# Antibody Fv substitutions against a Eubacteriales methyltransferase domain-containing protein

The target is a methyltransferase domain-containing protein from Eubacteriales.

Target sequence: MLKDAWTDYPYRQIIGDVGALSEFDDGYFDVIICHNVLEYIDDKKAVISELSRVLKNDGFISIAKHNRAGRVMQMAVLLDDFDKANALLDGHNSTASKFGSIRYYEDEDILKWEPSLNISEVRGIRTFWDLQQKQELHGDEQWQEKMVQLERKVANVTEYRNIAFFHHLIMKRRNKDL

Starting Fv, numbered sequentially along each chain: VH: QVQLQQSGAELVRPGTSVKISCKASGYTSKFYEMGWVKQRPGHGLEWIGDIIVYVGIANYNEKFKGKATLTADTSSSTAYMQLSSLTSEDSAVYFCATVQDGRSYWGQGTTLTVSS VL: DIQMTQSSSSFSVSLGDRTTITCKASEDIRGNLAWFQQKPGNAPRLLISGAKTLQTGVPSRFSGSGSGKDYTLSITSLQTEDVATYYCQQKKTLAVTFGGGTKLEIK

Backbone model:
């Protein structure tokens, strides 16, 4: 149960799976936020297809997801787990419990699952943040501001985006007017 | 500025295949889409399909499934449309087109004549 | 597939007059409609997207309206350079379809 202290604005909460979206007509929403959800879902295609159905033609879907390459780095460097790092590097999308039920996918897999969508923008998130192991700095507002500025600077720079822990995608409908 | 350059006119016999190319320049987006449109006199414009060039994922008008095959070569920024089992009904002008930042860009058109 | 009908295939209008071109969809397309202009020997040119949004560089005498199944392209103060064929296009579905076109001529 979510408390209404989450925002100053009124909101409606519906509890259910993707089938709960059936009460909404096609093209109902201007913006859909789907952050760190698809990774934990078996039928990712069904979910993204339903999100696409309820999205307005000039709307967008914001997706945040784990990035495989960044996760490989995190496991090798921060977690000292070379077995998991190599398994991910080899492309395993394991459902084994040692990966915490995360089911990895690539950004472009979404396009195979829902052909009506395209990616408008990809940004890297948390390229450097977790590499700082001095825990006292994570609570320092000045360090946080400097780190956020640095993260924003590299978010769409290819080298850093490719190894960021997460990717933020903006998804829009294909077939702008020809 | 995006520019689209299509391959030249084709005169072919029925039952053969043809491959029309569309080369994009000035385009840097990884996920750009290329659409294909058929125009015959008296029949207006027909959408054939489109392709996301980087990943090669195409959508087709059901009418053109089995007739048209859309492919792309990302290294040359070129999209292709192959038309198979050609008949006189395939004689038309074929356009490629794309949209970037709310503006449409069209190739010059490729005239295909299927003559028995 | 969604059929798009332009009821007039052609008609003549006087310079300076207001004219309208209609387009009817076989089902509700929720404003997912574009208008294109094509002059002989040229590729089509996008004029209006989303039923109402005028594209950059298109003269303000062009406007789009409509909802549901019924849409209209309006041209106020018709100019000689507006002689062309006009097509509507729906993009509600992946199976994009065009109307049959309406040719404008000057009397």
């Amino acid at each position: 149960m979510l408390k209404d202290a989450w925002t100053d604005y009124p909101y409606r909460q519906i509890i259910g799976d993707v089938g709960a979206l059936s009460e909404f007509d096609d093209g109902y929403f201007d913006v859909i936020i789907c952050h760190n959800v698809l990774e934990y879902i078996d039928d990712k295609k069904a979910v993204i297809s339903e999100l696409s159905r309820v999205l307005k033609n000039d709307g967008f879907i914001s997706i945040a997801k784990h990035n495989r390459a960044g996760r490989v780095m995190q496991m090798a460097v921060l977690l000292d787990d070379f077995d998991k790092a190599n398994a991910l590097l080899d492309g395993h999308n394991s459902t084994a419990s040692k990966f915490g039920s995360i089911r990895y996918y690539e950004d472009e897999d979404i396009l195979k699952w829902e052909p009506s969508l395209n990616i408008s923008e990809v940004r890297g998130i948390r390229t450097f943040w977790d590499l700082q192991q001095k825990q006292e700095l994570h609570g320092d507002e000045q360090w946080q501001e400097k780190m956020v500025q640095l993260e924003r600077k590299v978010a769409n720079v290819t080298e850093y985006r490719n190894i960021a822990f997460f990717h933020h995608l903006i998804m829009k409908r294909r077939n702008k007017d020809l | 500025q995006v520019q689209l350059q299509q391959s030249g006119a084709e005169l072919v016999r029925p039952g053969t295949s043809v491959k029309i190319s569309c080369k994009a320049s000035g385009y840097t987006s990884k996920f750009y889409e290329m659409g294909w449109v058929k125009q015959r006199p008296g029949h207006g414009l027909e959408w054939i399909g489109d392709i996301i060039v980087y990943v090669g994922i195409a959508n087709y008008n059901e009418k053109f499934k089995g007739k048209a095959t859309l492919t792309a070569d990302t290294s040359s920024s070129t999209a292709y449309m192959q038309l198979s089992s050609l008949t006189s009904e395939d004689s038309a002008v074929y356009f490629c087109a794309t949209v970037q930042d709310g503006r449409s860009y069209w190739g010059q058109g490729t005239t295909l004549t299927v003559s028995s | 597939d969604i059929q798009m009908t332009q009821s007039s295939s052609s008609f003549s209008v006087s310079l300076g007059d207001r004219t309208t071109i209609t387009c009817k969809a076989s089902e509700d397309i929720r404003g997912n409609l574009a208008w294109f202009q094509q002059k002989p020997g040229n590729a089509p040119r996008l004029l209006i997207s989303g039923a109402k949004t005028l594209q950059t560089g298109v003269p303000s005498r062009f406007s789009g309206s409509g909802s549901g199944k019924d849409y209209t392209l309006s041209i106020t103060s018709l100019q000689t350079e507006d002689v062309a064929t006009y097509y509507c296009q729906q993009k509600k579905t992946l199976a994009v379809t065009f109307g049959g076109g309406t040719k404008l001529e000057i009397k």

All structures and binding effects are computed by a model that scores the interface; none is measured.

## VH contacts with target E108, L111 and R174

Variant 1 substitutes F to Y at VH position 31 and K to V at VL position 91. The pair is predicted to boost binding and becomes the working design. VH Y31 keeps the ring's contacts with target L111 and I119 and the backbone hydrogen bond to N118, while its hydroxyl bonds to E108. VL V91 stays against target K176 but trades its N175 contacts for a backbone hydrogen bond to N57. Either substitution could account for the gain.

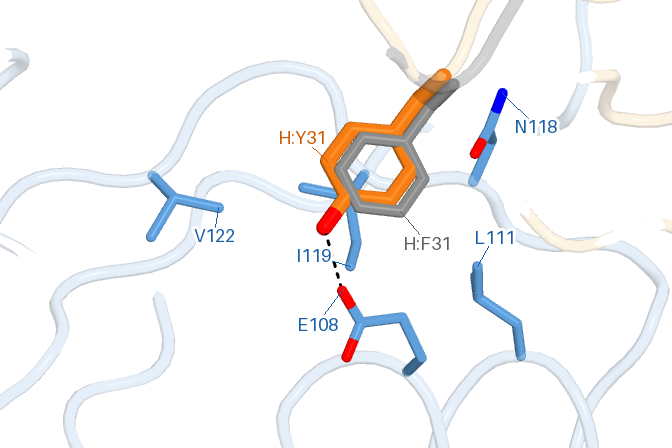
F to Y at VH position 31 beside target E108, L111, N118 and I119, with the old side chain gray, the new one orange and target residues blue. In every panel, a dashed line is a polar contact in that particular model; the text counts only contacts that most of the models share.

Variant 2 combines Y to D at VH position 31 with D to Q at VH position 50. It is far inferior by the score, and the model cannot place it reliably. Plausibly, VH D31 sacrifices aromatic packing and repels target E108, while neutral VH Q50 cannot keep the salt bridge to target R174.

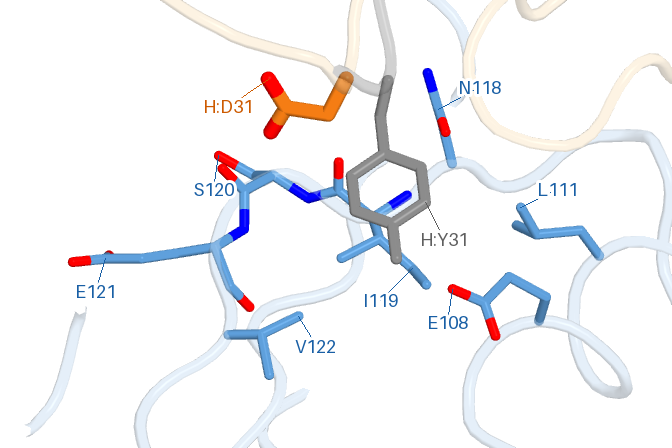
Y to D at VH position 31, overlaid on the working design's pose near target E108, L111 and I119.

With D to E at VH position 50 and A to N at VL position 34, in variant 3, the modelled interaction gets weaker. VH E50 still pairs with target R174 and also reaches N175, but VH E33 loses its own salt bridge to that arginine. VL N34 only grazes the target. The longer acid may disturb the arrangement around target R174, although its effect is not isolated.

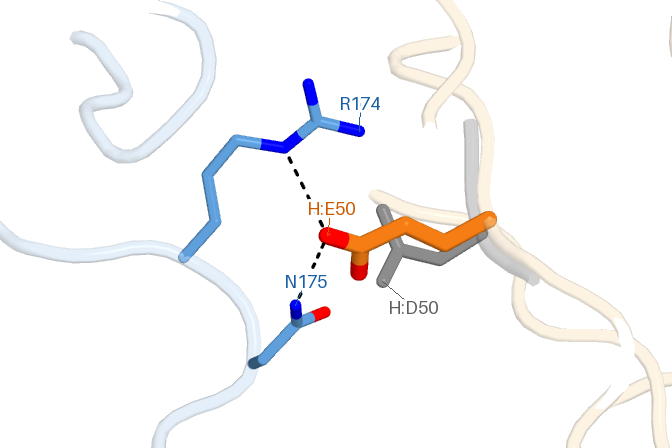
D to E at VH position 50, with target R174 and N175.

Variant 4, I to L at VH position 57, is predicted to be tolerated, with no clear change, and is not retained. Both isomers rest against target L111 and K112, suggesting that either shape suits this patch. A backbone hydrogen bond to target R174 disappears, while VL L94 gains contact with target P115.

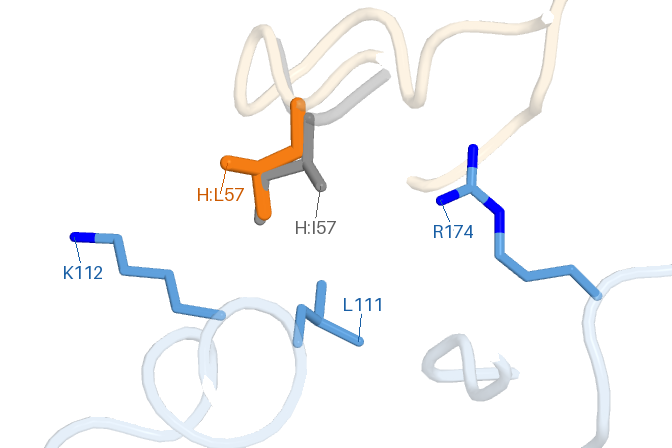
I to L at VH position 57, with target L111, K112 and R174.

Variant 5 carries three VH substitutions: Y to H at position 31, I to G at position 52 and I to L at position 57. The set is predicted to be severely damaging, and no dependable binding geometry emerges. Since VH L57 is tolerated alone, suspicion falls on the smaller, more polar VH H31 and on removal of the VH I52 side chain from target N118 and R174.

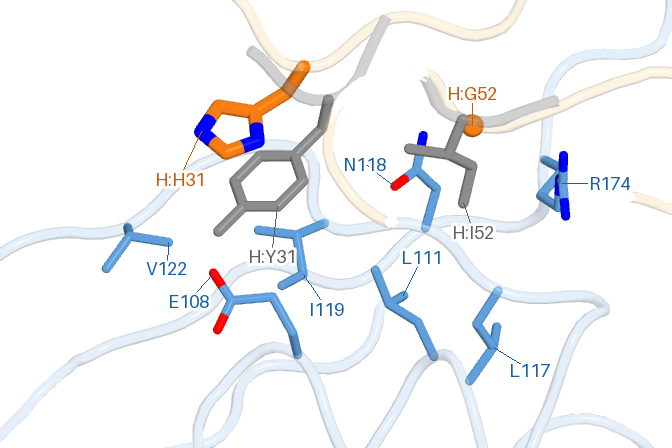
Y to H at VH position 31 and I to G at VH position 52, overlaid on the working design's pose near target E108, N118 and R174.

## Around target E108 and R161

Variant 6, K to E at VH position 30, is predicted to be advantageous and is carried forward. The charge reversal replaces a salt bridge to target E108 with one to target R161. Although a few contacts elsewhere lapse, the arginine appears to be the better partner here, perhaps because VH Y31 already engages target E108.

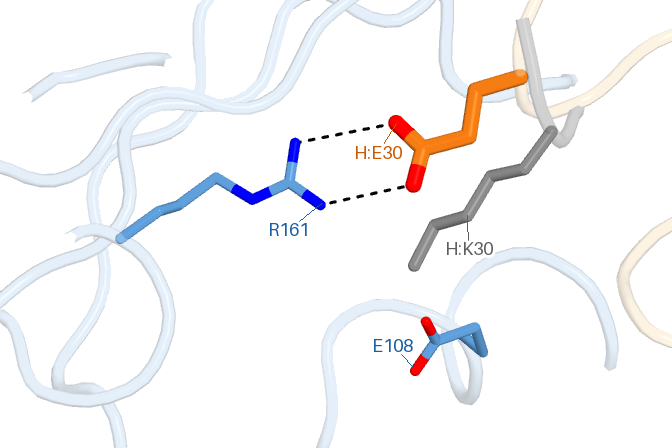
K to E at VH position 30, with target E108 and R161.

Variant 7 pairs Y to H at VH position 31 with V to L at VH position 99 and is predicted to diminish binding. VH H31 holds on to target N118 and I119 but lets go of E108 and L111. VL R30 and V91 gain hydrogen bonds, and VH L99 adds contact with target D177, yet these apparently fail to offset the loss of tyrosine's reach.

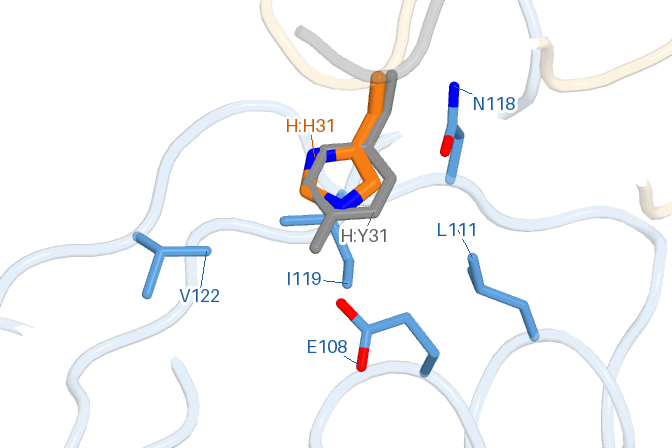
Y to H at VH position 31, with target E108, L111, N118 and I119.

Variant 8 introduces Y to K at VH position 54 and G to N at VL position 31. It is superior by the score and becomes the working design. Where VH Y54 merely brushes target E108, the lysine forms a salt bridge, despite lying near the like charge of target R161. VL position 31 has no stable target contact before or after, so the bridge is the likelier, though unproven, cause.

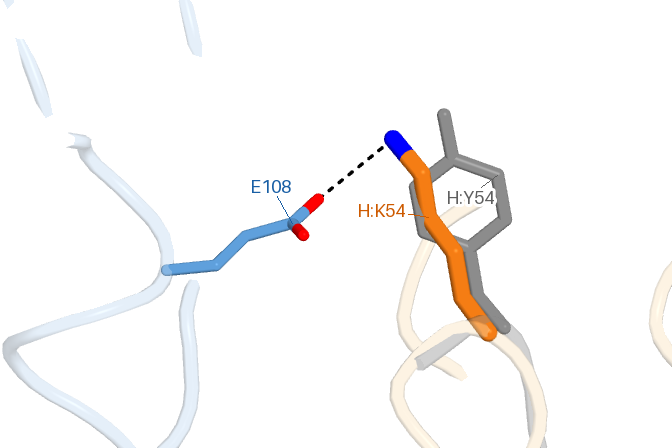
Y to K at VH position 54, with target E108.

In variant 9, V to W at VH position 55, A to F at VH position 97 and R to Q at VL position 30 make the modelled interaction much weaker. VH W55 touches target E108 and L111 as valine does, but VH Y31 loses its hold on both, which suggests crowding by the indole. VL Q30 gives up a hydrogen bond to the target D26 backbone, while VH F97 settles against target L178. The individual effects cannot be separated.

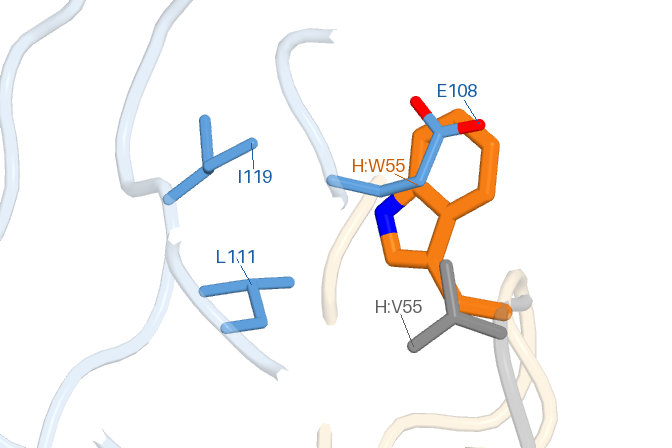
V to W at VH position 55, with target E108, L111 and I119.

## CDR-H1 and CDR-H2 around target N118 and R174

Variant 10, G to S at VH position 56, is predicted to be neutral and is not adopted. Neither residue engages the target consistently, and the loss of packing at VH V99 and VL L94 has little apparent cost.

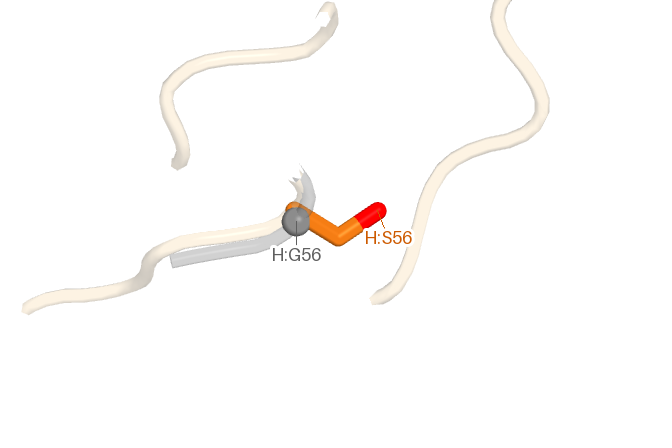
G to S at VH position 56, with no target residue close enough to draw.

Variant 11 makes I to G at VH position 52 alone, which is predicted to diminish binding sharply. Packing against target N118 and R174 vanishes. Neighbours suffer too: VH Y31 leaves target L111, VH E33 loses its bond to the target N175 backbone, and VH K54 loses its salt bridge. The isoleucine probably braces the surrounding loops, and its removal could be enough to explain variant 5.

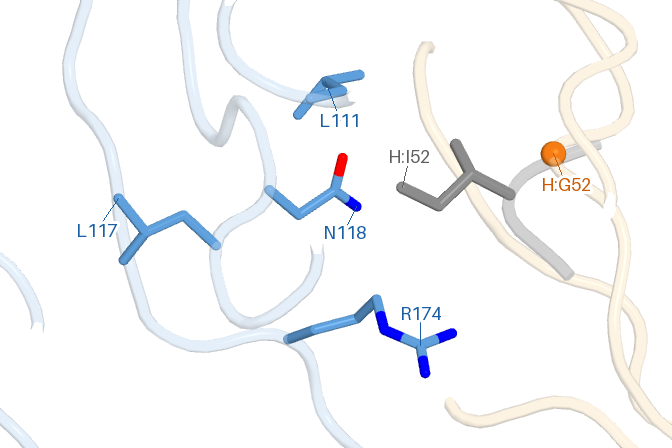
I to G at VH position 52, with target L111, N118 and R174.

Variant 12 changes VH by S to D at position 29, E to Q at position 33 and I to L at position 57. The modelled interaction gets stronger, and all three enter the working design. VH Q33 keeps the hydrogen bond to target N118, adds packing there, and bonds to the backbone of R174 instead of N175. VH E33 has lacked its salt bridge since variant 8, so removing the charge may cost little. VH D29 makes no lasting contact, VH L57 preserves the existing ones, and VL A34 and L46 close onto target D177. The glutamine is a plausible contributor but is not tested alone.

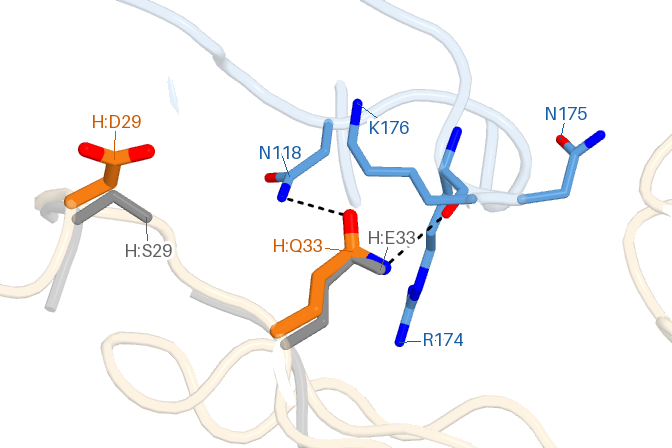
E to Q at VH position 33 and S to D at VH position 29, with target N118, R174 and N175.

Variant 13, D to L at VH position 50 with V to S at VH position 99, is inferior by the score. VH L50 lies against target R174 but forfeits the salt bridge and backbone hydrogen bond. New hydrogen bonds from VH S99 to target N175 and from VH N59 to target R174 do not appear to compensate, consistent with this arginine favoring an acidic partner.

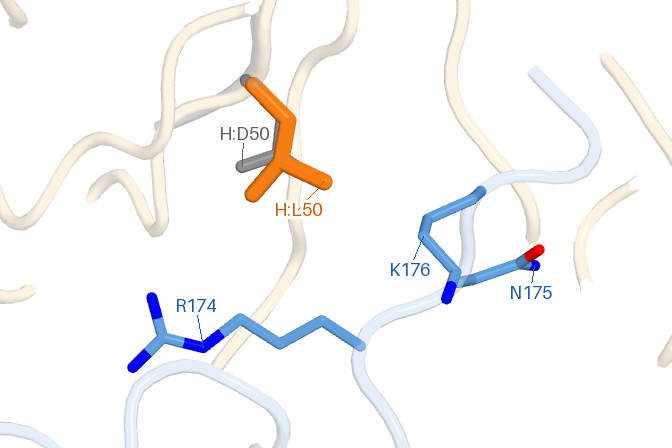
D to L at VH position 50, with target R174, N175 and K176.

Variant 14, A to G at VH position 58, is predicted to be damaging. Both residues only skim target R174, so direct contacts do not explain the result. A more flexible backbone may shift the pose, as VL V91 and K92 lose backbone hydrogen bonds to target N175 and N57, respectively.

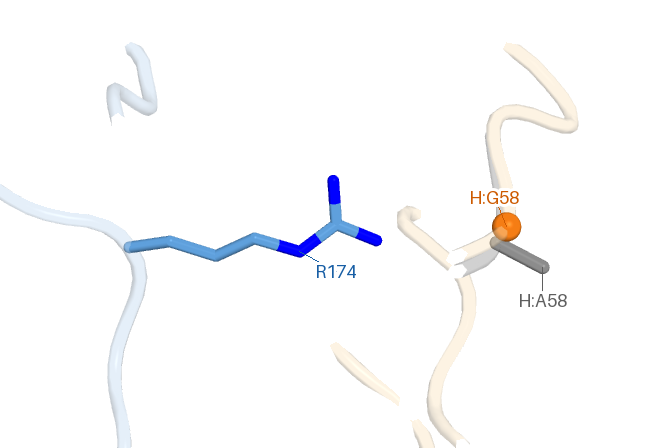
A to G at VH position 58, with target R174.

## CDR-H2, CDR-H3 and the VL loops

Variant 15 combines K to R at VH position 54, V to L at VH position 55 and R to K at VL position 30. Together they are predicted to diminish binding. VH R54 fails to bridge to target E108 and sits near positively charged R161, while VH Y31 slips off target L111. VH L55 and VL K30 keep their predecessors' contacts, making the new arginine the leading suspect.

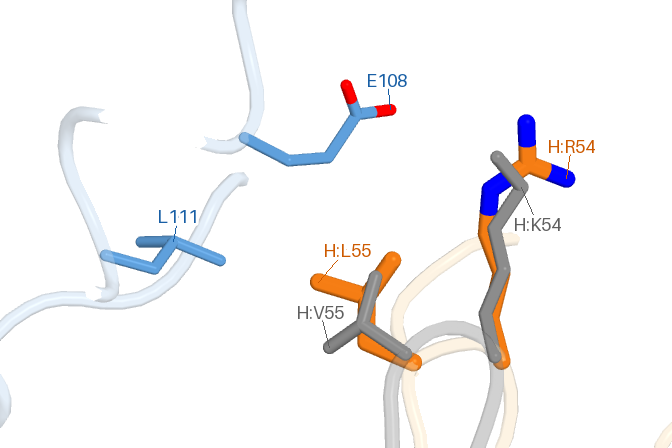
V to L at VH position 55 and K to R at VH position 54, with target E108 and L111.

Variant 16, S to T at VH position 104, is about level by the score, so the working design stands. The hydrogen bond moves from the backbone of target L178 to that of D177, and VL Q89 picks up the former. Either small hydroxyl residue seems to suit the target's tail.

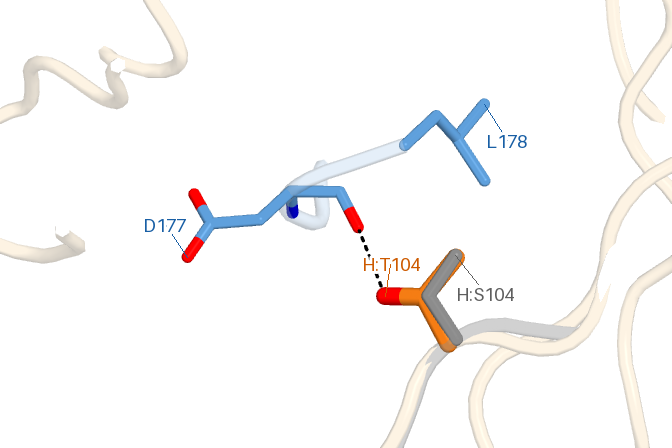
S to T at VH position 104, with target D177 and L178.

Variant 17 substitutes L to I at VH position 57 and L to P at VL position 94, and the modelled interaction weakens. VH I57 reproduces the leucine's contacts, whereas VL P94 abandons target P115, S116 and R174 and scarcely reaches K176. Given the neutral exchange in variant 4, the proline is probably responsible.

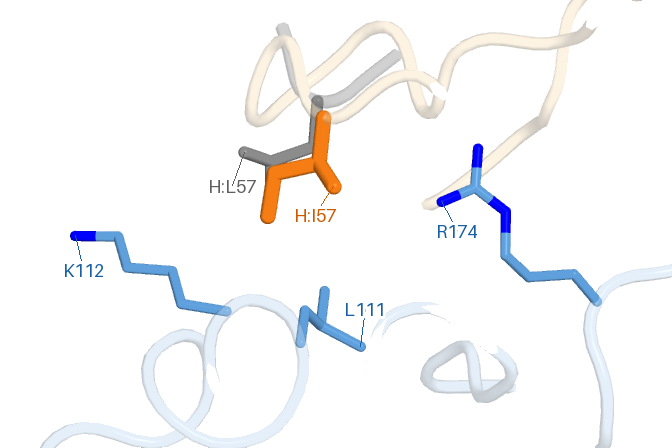
L to I at VH position 57, with target L111, K112 and R174.

## The whole interface

Variant 12 is the best design overall, far superior to the start by the score and with a confidently predicted interface. It carries VH D29, E30, Y31, Q33, K54 and L57, and VL N31 and V91.

Final sequence: VH: QVQLQQSGAELVRPGTSVKISCKASGYTDEYYQMGWVKQRPGHGLEWIGDIIVKVGLANYNEKFKGKATLTADTSSSTAYMQLSSLTSEDSAVYFCATVQDGRSYWGQGTTLTVSS VL: DIQMTQSSSSFSVSLGDRTTITCKASEDIRNNLAWFQQKPGNAPRLLISGAKTLQTGVPSRFSGSGSGKDYTLSITSLQTEDVATYYCQQVKTLAVTFGGGTKLEIK

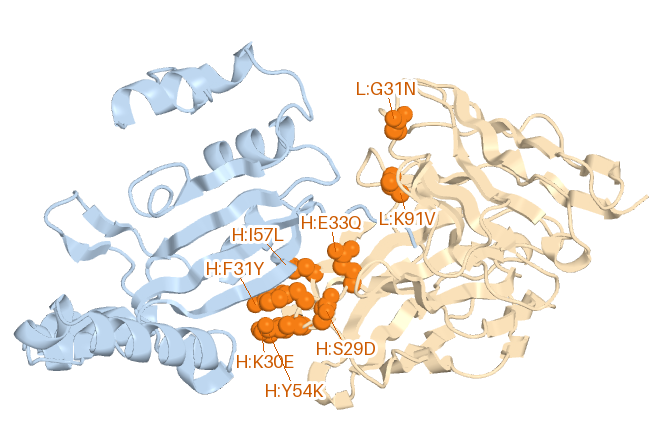
The final complex, with the target pale blue, the binder pale orange and side chains that differ from the start as orange spheres.

The predictions favor a VH core with tyrosine at position 31, spanning target E108, L111 and I119, and isoleucine at position 52 against target N118 and R174. Around target R174, they favor the short acid VH D50 beside the polar VH Q33. Complementary charges flank this core, with VH E30 facing target R161 and VH K54 facing target E108. Either leucine or isoleucine at VH position 57 covers target L111 and K112.

In the favored model, VL L94 lies against target P115 and S116, VL R30 and N32 bond to target D26 and N57, and the VL V91 and K92 backbones engage target N57 and N175. The aromatic VH W106 and VL F36 receive target L178.

The predictions argue against glycine at VH position 58 and especially at 52. Less certainly, because these substitutions come in combinations, they disfavor histidine or aspartate at VH position 31, glutamate or a neutral residue at VH 50, arginine at VH 54, bulky tryptophan at VH 55 and proline at VL 94.